Q: The target is UniProt protein Q6MZZ7: TFKDETFPAADSSIGQKLLQEKRLSNVIWKRPQDLPGGPPHFILDDISRFDIQQGGAADCWFLAALGSLTQNPQYRQKILMVQSFSHQYAGIFRFRFWQCGQWVEVVIDDRLPVQGDKCLFVRPRHQNQEFWPCLLEKAYAKLLGSYSDLHYGFLEDALVDLTGGVITNIHLHSSPVDLVKAVKTATKAGSLITCATPSGPTDTAQAMENGLVSLHAYTVTGAEQIQYRRGWEEIISLWNPWGWGEAEWRGRWSDGSQEWEETCDPRKSQLHKKREDGEFWMSCQDFQQKFIAMFICSEI

The starting nanobody, numbered sequentially along its chain: QVQLVESGGGLVQPGGSLRLSCAASGFTFSDYRSYTLGWFRQAPGQGLEAVAAISGSGGRTYYADSVKGRFTISRDNSKNTLYLQMNSLRAEDTAVYYCAAHPGYGSYYTEFYDYWGQGTLVTVSS

A model of the two together, with the target as the first chain:
Amino acid sequence: TFKDETFPAADSSIGQKLLQEKRLSNVIWKRPQDLPGGPPHFILDDISRFDIQQGGAADCWFLAALGSLTQNPQYRQKILMVQSFSHQYAGIFRFRFWQCGQWVEVVIDDRLPVQGDKCLFVRPRHQNQEFWPCLLEKAYAKLLGSYSDLHYGFLEDALVDLTGGVITNIHLHSSPVDLVKAVKTATKAGSLITCATPSGPTDTAQAMENGLVSLHAYTVTGAEQIQYRRGWEEIISLWNPWGWGEAEWRGRWSDGSQEWEETCDPRKSQLHKKREDGEFWMSCQDFQQKFIAMFICSEI
Amino acid sequence: QVQLVESGGGLVQPGGSLRLSCAASGFTFSDYRSYTLGWFRQAPGQGLEAVAAISGSGGRTYYADSVKGRFTISRDNSKNTLYLQMNSLRAEDTAVYYCAAHPGYGSYYTEFYDYWGQGTLVTVSS
């Protein structure tokens, strides 16, 4: 099976920042076949943002962009290509990124850094069976130099690197914006939409009492007007690339909130119960207060 | 209230070097070490141009193409100070240089920088 000499299964590929910060020693690298959970798949069934679960790198800026990308078939096919662990498998995978005005191919071997039997970084979903997100993160780490180079990157870079598109940026505290219209228009156009919370009380991302994560990027997944009491309220849906529920919004329109019980909107069951894997609704008013930035990346 | 004060500007010959500093103070509700910091410049008759930016926690940097390899951005979080080391200076680097801070996750677009210094003039001339 292929062994990549330019991004080897070694500490140099992780980088000193993460080795020191996480106090890692004796990191083992394994191919997906050598992990528990049965035969590995590149893609199992459909591609979904819920296949992504952030691990030990602080790369939410990349994973949030990736979460949005999963809704665009042309970009995800361009990036992921047709690959498998079975047909002509040789332990080699390839991905495309937009660099300096052109699509470039990044080739990796499929050895992933693990601690015990768990991936250190993005983790496979569906009981260790689906690996496209782990391998794509490794390819992006190779492009940037190491997994340490994924640590707290620039939000714009991931969007451009995945699409070659043009960014519209919105400062949520200083710009009037019709969020529902903007998100619906961008979604219909196939644009990627991400957003970010401001700095919190420490120098790293942290879950806050309200359930949001400070210094963190999210995918914007939808926006709606919803019937509420004697009027209408605007709500926005977000996905946290951490991929699980302890860091979900706890305020108005959150899962289990009184607002969902009180609404008579006929779309209630469609909107409220999509997934419980880091996706949630909040009012657009709360969104504009709690988030600082939104990015829309559109095709040229 | 967050305040940013630049220093280190002046007159320098082409090919010379200069180091700008930006002292920051006044943080009350969030950790300055997580802010994204940047240097911007404005030449006479021109708009603002992003020169360089540095993230808080990761130390990742951005440089405009016109300055790559010549300028180095760095920060000292123990002194709440941002630096720009400018080497191999050219006449076209003449501008007022501004320090700016974004209280959030990495971006180098000017629209996200809420806090700005008053600027320091750099003149590159024979």

A: All structures and binding outcomes here are computed predictions, untested by experiment.

Q: Round one makes D31P and G56H. Binder Asp31 touches target Thr202 and hydrogen-bonds to the backbone at Gly200 and Asp203, while binder Gly56 has no steady contact. What is the expected outcome?

A: Probably unchanged binding, so the starting design remains the current lead. His56 meets target Tyr152, Asp203 and Leu215, but Pro31 only grazes Ser199 and Gly200. Gain and loss may cancel.

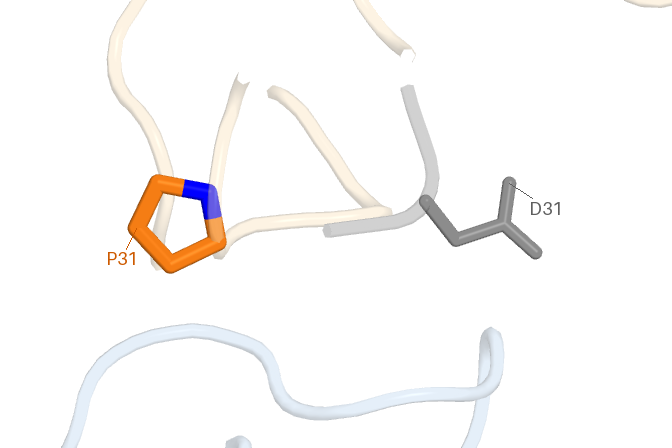
D31P, with the old binder overlaid on the new pose, shows the old side chain in gray and the new in orange, with no target residue (otherwise blue) close enough to draw. Dashes in these pictures mark polar contacts in a single prediction; a bond that most other predictions lack is treated as absent in the text.

Q: Next come D31T, L37M and F112L. Binder Asp31 holds the target's Gly200 loop, Leu37 has no steady contact, and Phe112 covers target strand residues Asn169, Ile170, His171, Ala293 and Phe295. Does this make a better binder?

A: No, a worse one is predicted. Thr31 only brushes target Pro201, Leu112 loses Asn169 and Ile170, and Met37 stays off the interface. Thinner contact at both patches may be responsible.

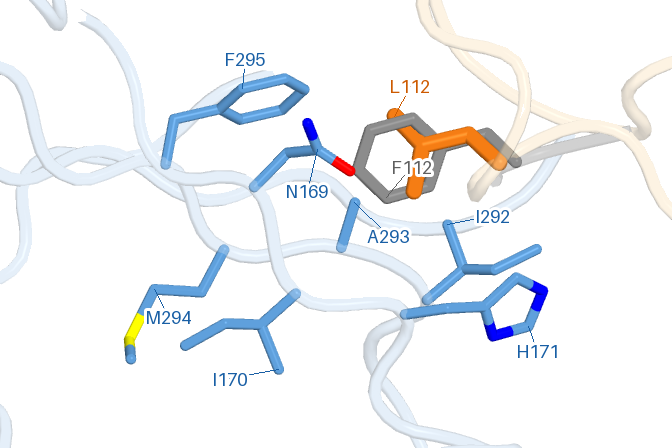
F112L beside target Asn169, Ile170, His171 and Phe295.

Q: Binder Tyr105 nestles among target Cys60, Trp61, Tyr152, Leu155 and Leu215, hydrogen-bonding to Ala58's backbone. Tighter or looser after Y105W?

A: Neither, really, in the prediction, so tyrosine stays. Trp105 keeps those neighbors and bonds to target Gly153's backbone instead of Ala58's. This largely hydrophobic pocket seems to accept either aromatic residue.

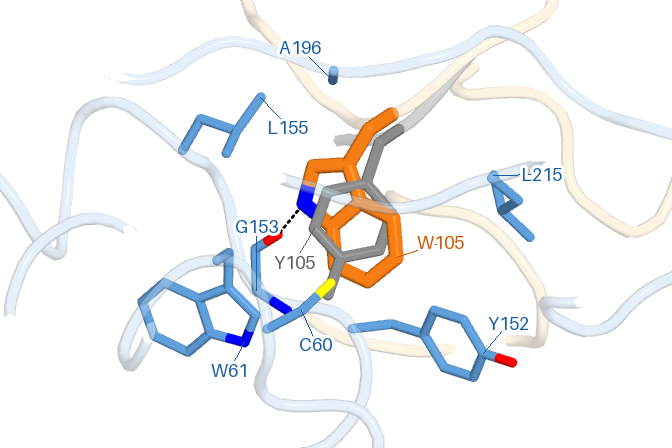
Y105W among target Cys60, Trp61, Tyr152, Gly153 and Leu155.

Q: Binder Thr36 grazes target Phe154, and Phe112 covers the strands. Does T36A with F112L tend to improve or spoil binding?

A: It is predicted to spoil it badly. The binder shifts, Leu112 only skims target Leu155, Ile292 and Phe295, and Asp31 loses its bond to target Gly200. Ala36 still grazes Phe154, so its contacts don't explain the shift.

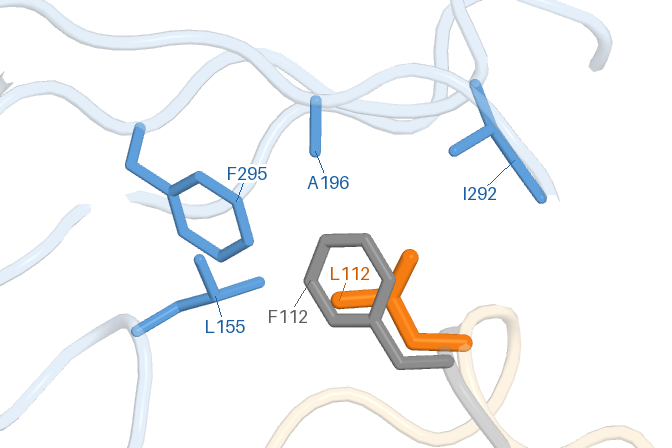
F112L near target Leu155, Ile292 and Phe295, with the old binder overlaid on the new pose.

Q: Now just D31T and F112L, at those same loop and strand contacts. Which binds more strongly, this variant or the current lead?

A: Neither; the predictions look equivalent, and the lead stays. Thr31 rests on target Thr202 and Asp203, and Leu112 keeps the strand contacts except Ile170. Since this pair is tolerated, suspicion for the earlier losses falls on L37M and T36A in those combinations, perhaps through the nanobody's internal packing.

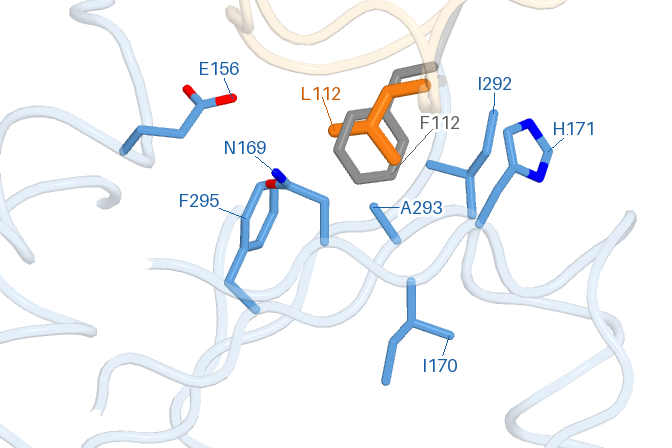
F112L against target Asn169, His171, Ala293 and Phe295.

Q: Binder Ser57 touches target Tyr152, and binder Ser107 hydrogen-bonds to target Glu156. What is expected from S57Q with S107T?

A: Probably improved binding, and this becomes the current lead. Gln57 keeps Tyr152 and reaches target Asp203, bonding to its backbone. Thr107 keeps the Glu156 bond, and binder Tyr109 gains target Phe295. Glutamine's longer reach plausibly helps, though neither edit is isolated.

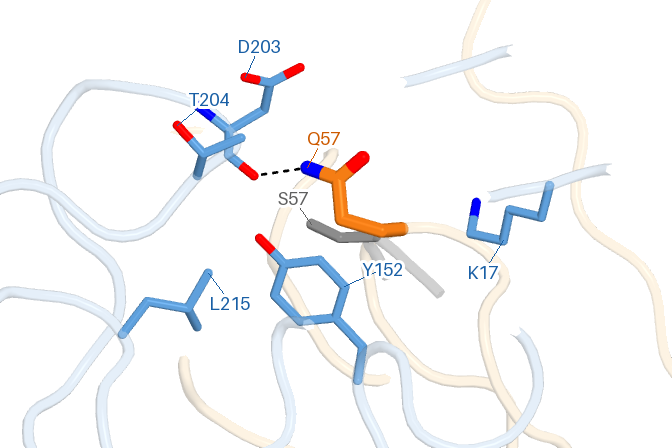
S57Q near target Lys17, Tyr152 and Asp203.

Q: Binder Tyr105 fills the pocket, Gly106 pairs backbone to backbone with target Leu155, and Phe112 covers the strands. Do Y105V, G106V and F112L make a better binder?

A: No, a far worse one is predicted, with no reliable pose from which to read contacts. Valine may underfill the pocket at 105 or crowd the backbone pairing at 106.

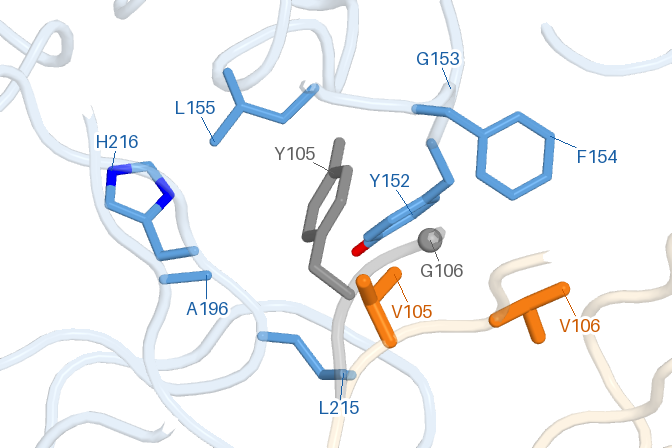
Y105V and G106V with target Tyr152, Phe154, Leu155 and Leu215.

Q: The next round combines S30Y, Q57S, E111D and F112M. On the binder, Ser30 touches target Ser199, Gln57 spans Tyr152 and Asp203, Glu111 grazes Asn169 and His171, and Phe112 covers the strands. Tighter or looser?

A: Looser, by prediction. Tyr30 adds target Gly200, while Asp111 and Met112 keep the old contacts. Ser57 bonds to target Asp203 without packing against it, and binder Asp31 loses its loop hydrogen bonds. A poorer hold around Asp203 may contribute.

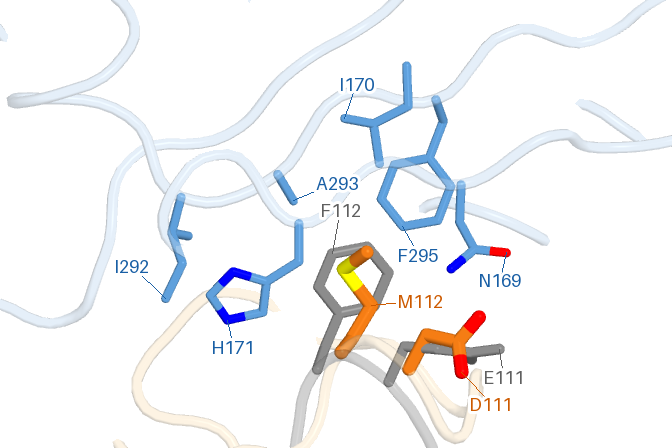
F112M and E111D beside target Asn169, His171 and Phe295.

Q: S30Y and F112M return at the Ser199 and strand contacts, now with S55T. Binder Ser55 hydrogen-bonds to target Tyr152's backbone. Does this tend to improve or spoil binding?

A: It seems to do neither in the model, so the lead stands. Thr55 trades that bond for contact with target Phe154, and Tyr30 and Met112 sit as in the previous round. Binder Asp31 again loses its bonds, which points to Q57S or E111D for that round's decline, unless Thr55 compensates here.

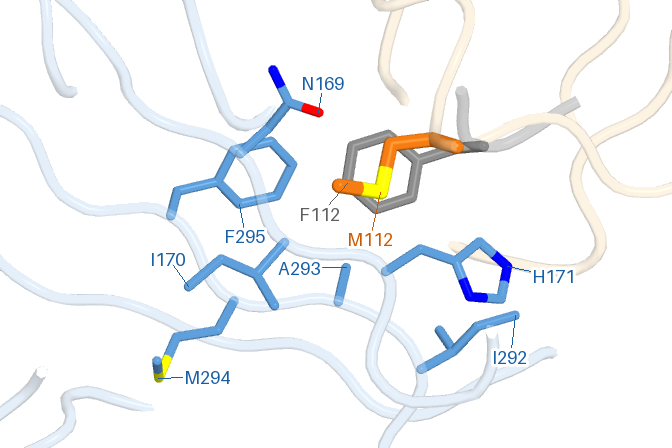
F112M against target Asn169, Ile170, His171 and Phe295.

Q: D31P alone replaces the binder aspartate that bonds to target Gly200 and Asp203. How does it rank against the current lead?

A: They look equivalent in predicted binding, and the edit is dropped. Pro31 lies against target Pro201, Thr202 and Asp203, while binder Ser30 gains bonds to the backbone of Ser199 and Gly200, possibly compensating.

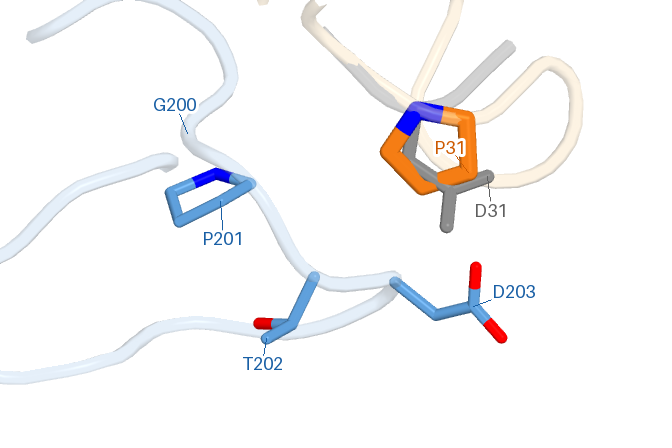
D31P beside target Gly200, Pro201, Thr202 and Asp203.

Q: Binder Ser55 bonds to target Tyr152, Gly56 lacks steady contact, and Phe112 covers the strands. What is the expected outcome of S55T, G56H and F112M?

A: Probably slightly improved binding, and all three enter the current lead. Thr55 meets target Gly153 and Phe154, and Met112 preserves the strand contacts. His56 lies against target Tyr152, Asp203 and Leu215, bonding to Asp203's backbone. Filling the space beside glycine may help, with binder Asp31's lost bonds perhaps offsetting the gain, as in round one.

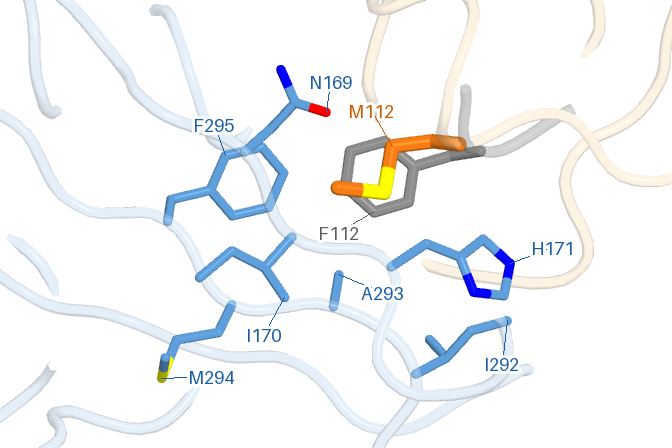
F112M among target Asn169, His171, Ala293 and Phe295.

Q: Now F29S, S30Y, Y32F, S34T and E111D. Binder Phe29 and Tyr32 lack steady contacts, Ser30 brushes target Pro201, Ser34 hydrogen-bonds to Ser199, and Glu111 grazes Asn169 and His171. Tighter or looser?

A: Tighter, by prediction, and all five carry forward. Tyr30 rests on target Ser199 and Gly200. Thr34 keeps the Ser199 bonds and adds Thr202 and Asp203, while the other edits change no contacts. The added ring and methyl group may fit this loop more snugly, but no single edit can be credited.

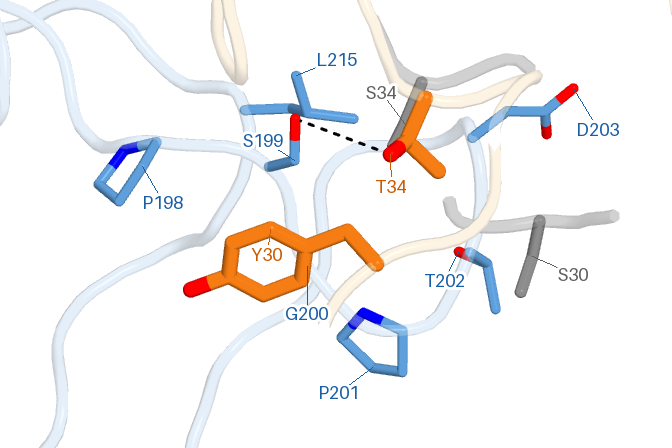
S34T and S30Y along target Ser199, Gly200, Thr202 and Asp203.

Q: Binder Asp31 now lacks steady contact, as does Gly38, while Gln57 touches target Tyr152 and bonds to Lys17 and Asp203. Do D31P, G38A and Q57S tend to improve or spoil binding?

A: They are predicted to spoil it slightly. Pro31 meets target Pro201 and Ala38 stays off the interface, but Ser57 only skims Lys17, His151 and Tyr152. Serine seems too short to replace glutamine fully, though the other edits may contribute.

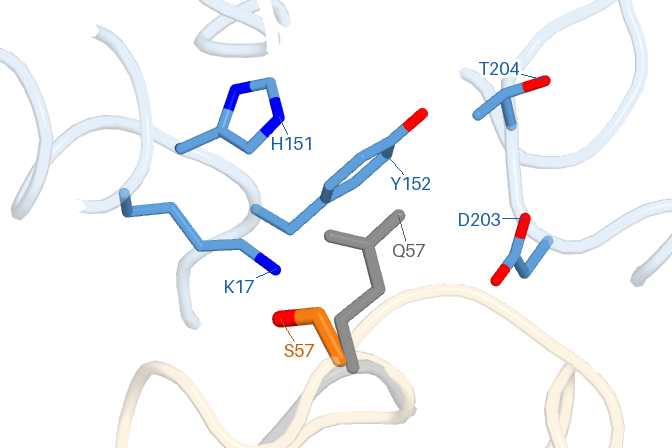
Q57S near target Lys17, His151, Tyr152 and Asp203.

Q: Binder Tyr109 lies against target Glu156, Ile167 and Asn169, its backbone bonding to Glu156. Which binds more strongly, Y109S or the current lead?

A: Neither, as modeled, so tyrosine stays. Ser109 keeps the backbone bond and Asn169, loses Ile167, and adds a side-chain bond to Glu156. Polar contact may make up for the missing ring.

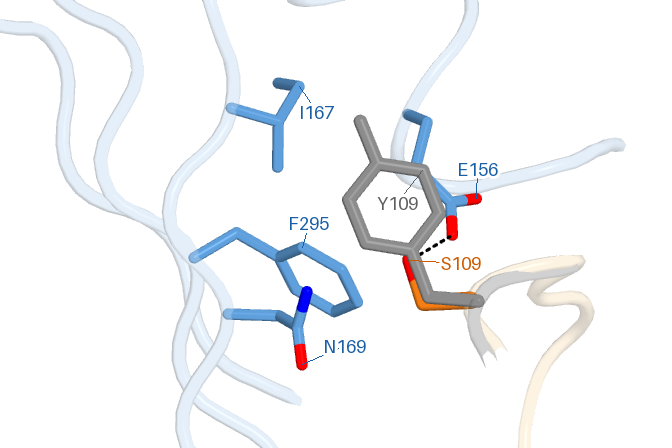
Y109S beside target Glu156, Ile167 and Asn169.

Q: Which design is best overall?

A: The one carrying F29S, S30Y, Y32F, S34T, S55T, G56H, S57Q, S107T, E111D and F112M, predicted to bind far better than the start: QVQLVESGGGLVQPGGSLRLSCAASGFTSYDFRTYTLGWFRQAPGQGLEAVAAITHQGGRTYYADSVKGRFTISRDNSKNTLYLQMNSLRAEDTAVYYCAAHPGYGTYYTDMYDYWGQGTLVTVSS

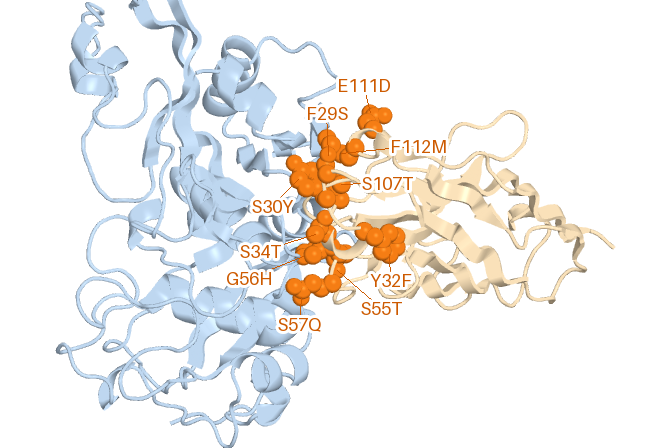
The final complex, with the target pale blue, the binder pale orange and side chains that differ from the start as orange spheres.

Q: What does this target want from a binder?

A: In CDR3, the predictions favor a large aromatic at 105 for the target's Trp61 pocket, with Gly106 retained against Leu155's backbone. A small hydroxyl side chain at 107 and Tyr108 supply hydrogen bonds to the target's acidic Glu156 and Asp157. Phenylalanine or methionine at 112 covers the strands, leucine is tolerated in one combination, and 109 can do without its ring.

In CDR2, they favor Thr55, His56 and Gln57 together, reaching target Phe154, Tyr152 and Asp203. In CDR1, they favor the combination containing Tyr30 and Thr34 along the target's Ser199 loop, while binder Asp31 appears replaceable.

They disfavor the combination with valines at 105 and 106. They also suggest caution over shortening Gln57 or changing binder positions 36 to 38, which hardly meet the target, although those warnings all rest on combined edits.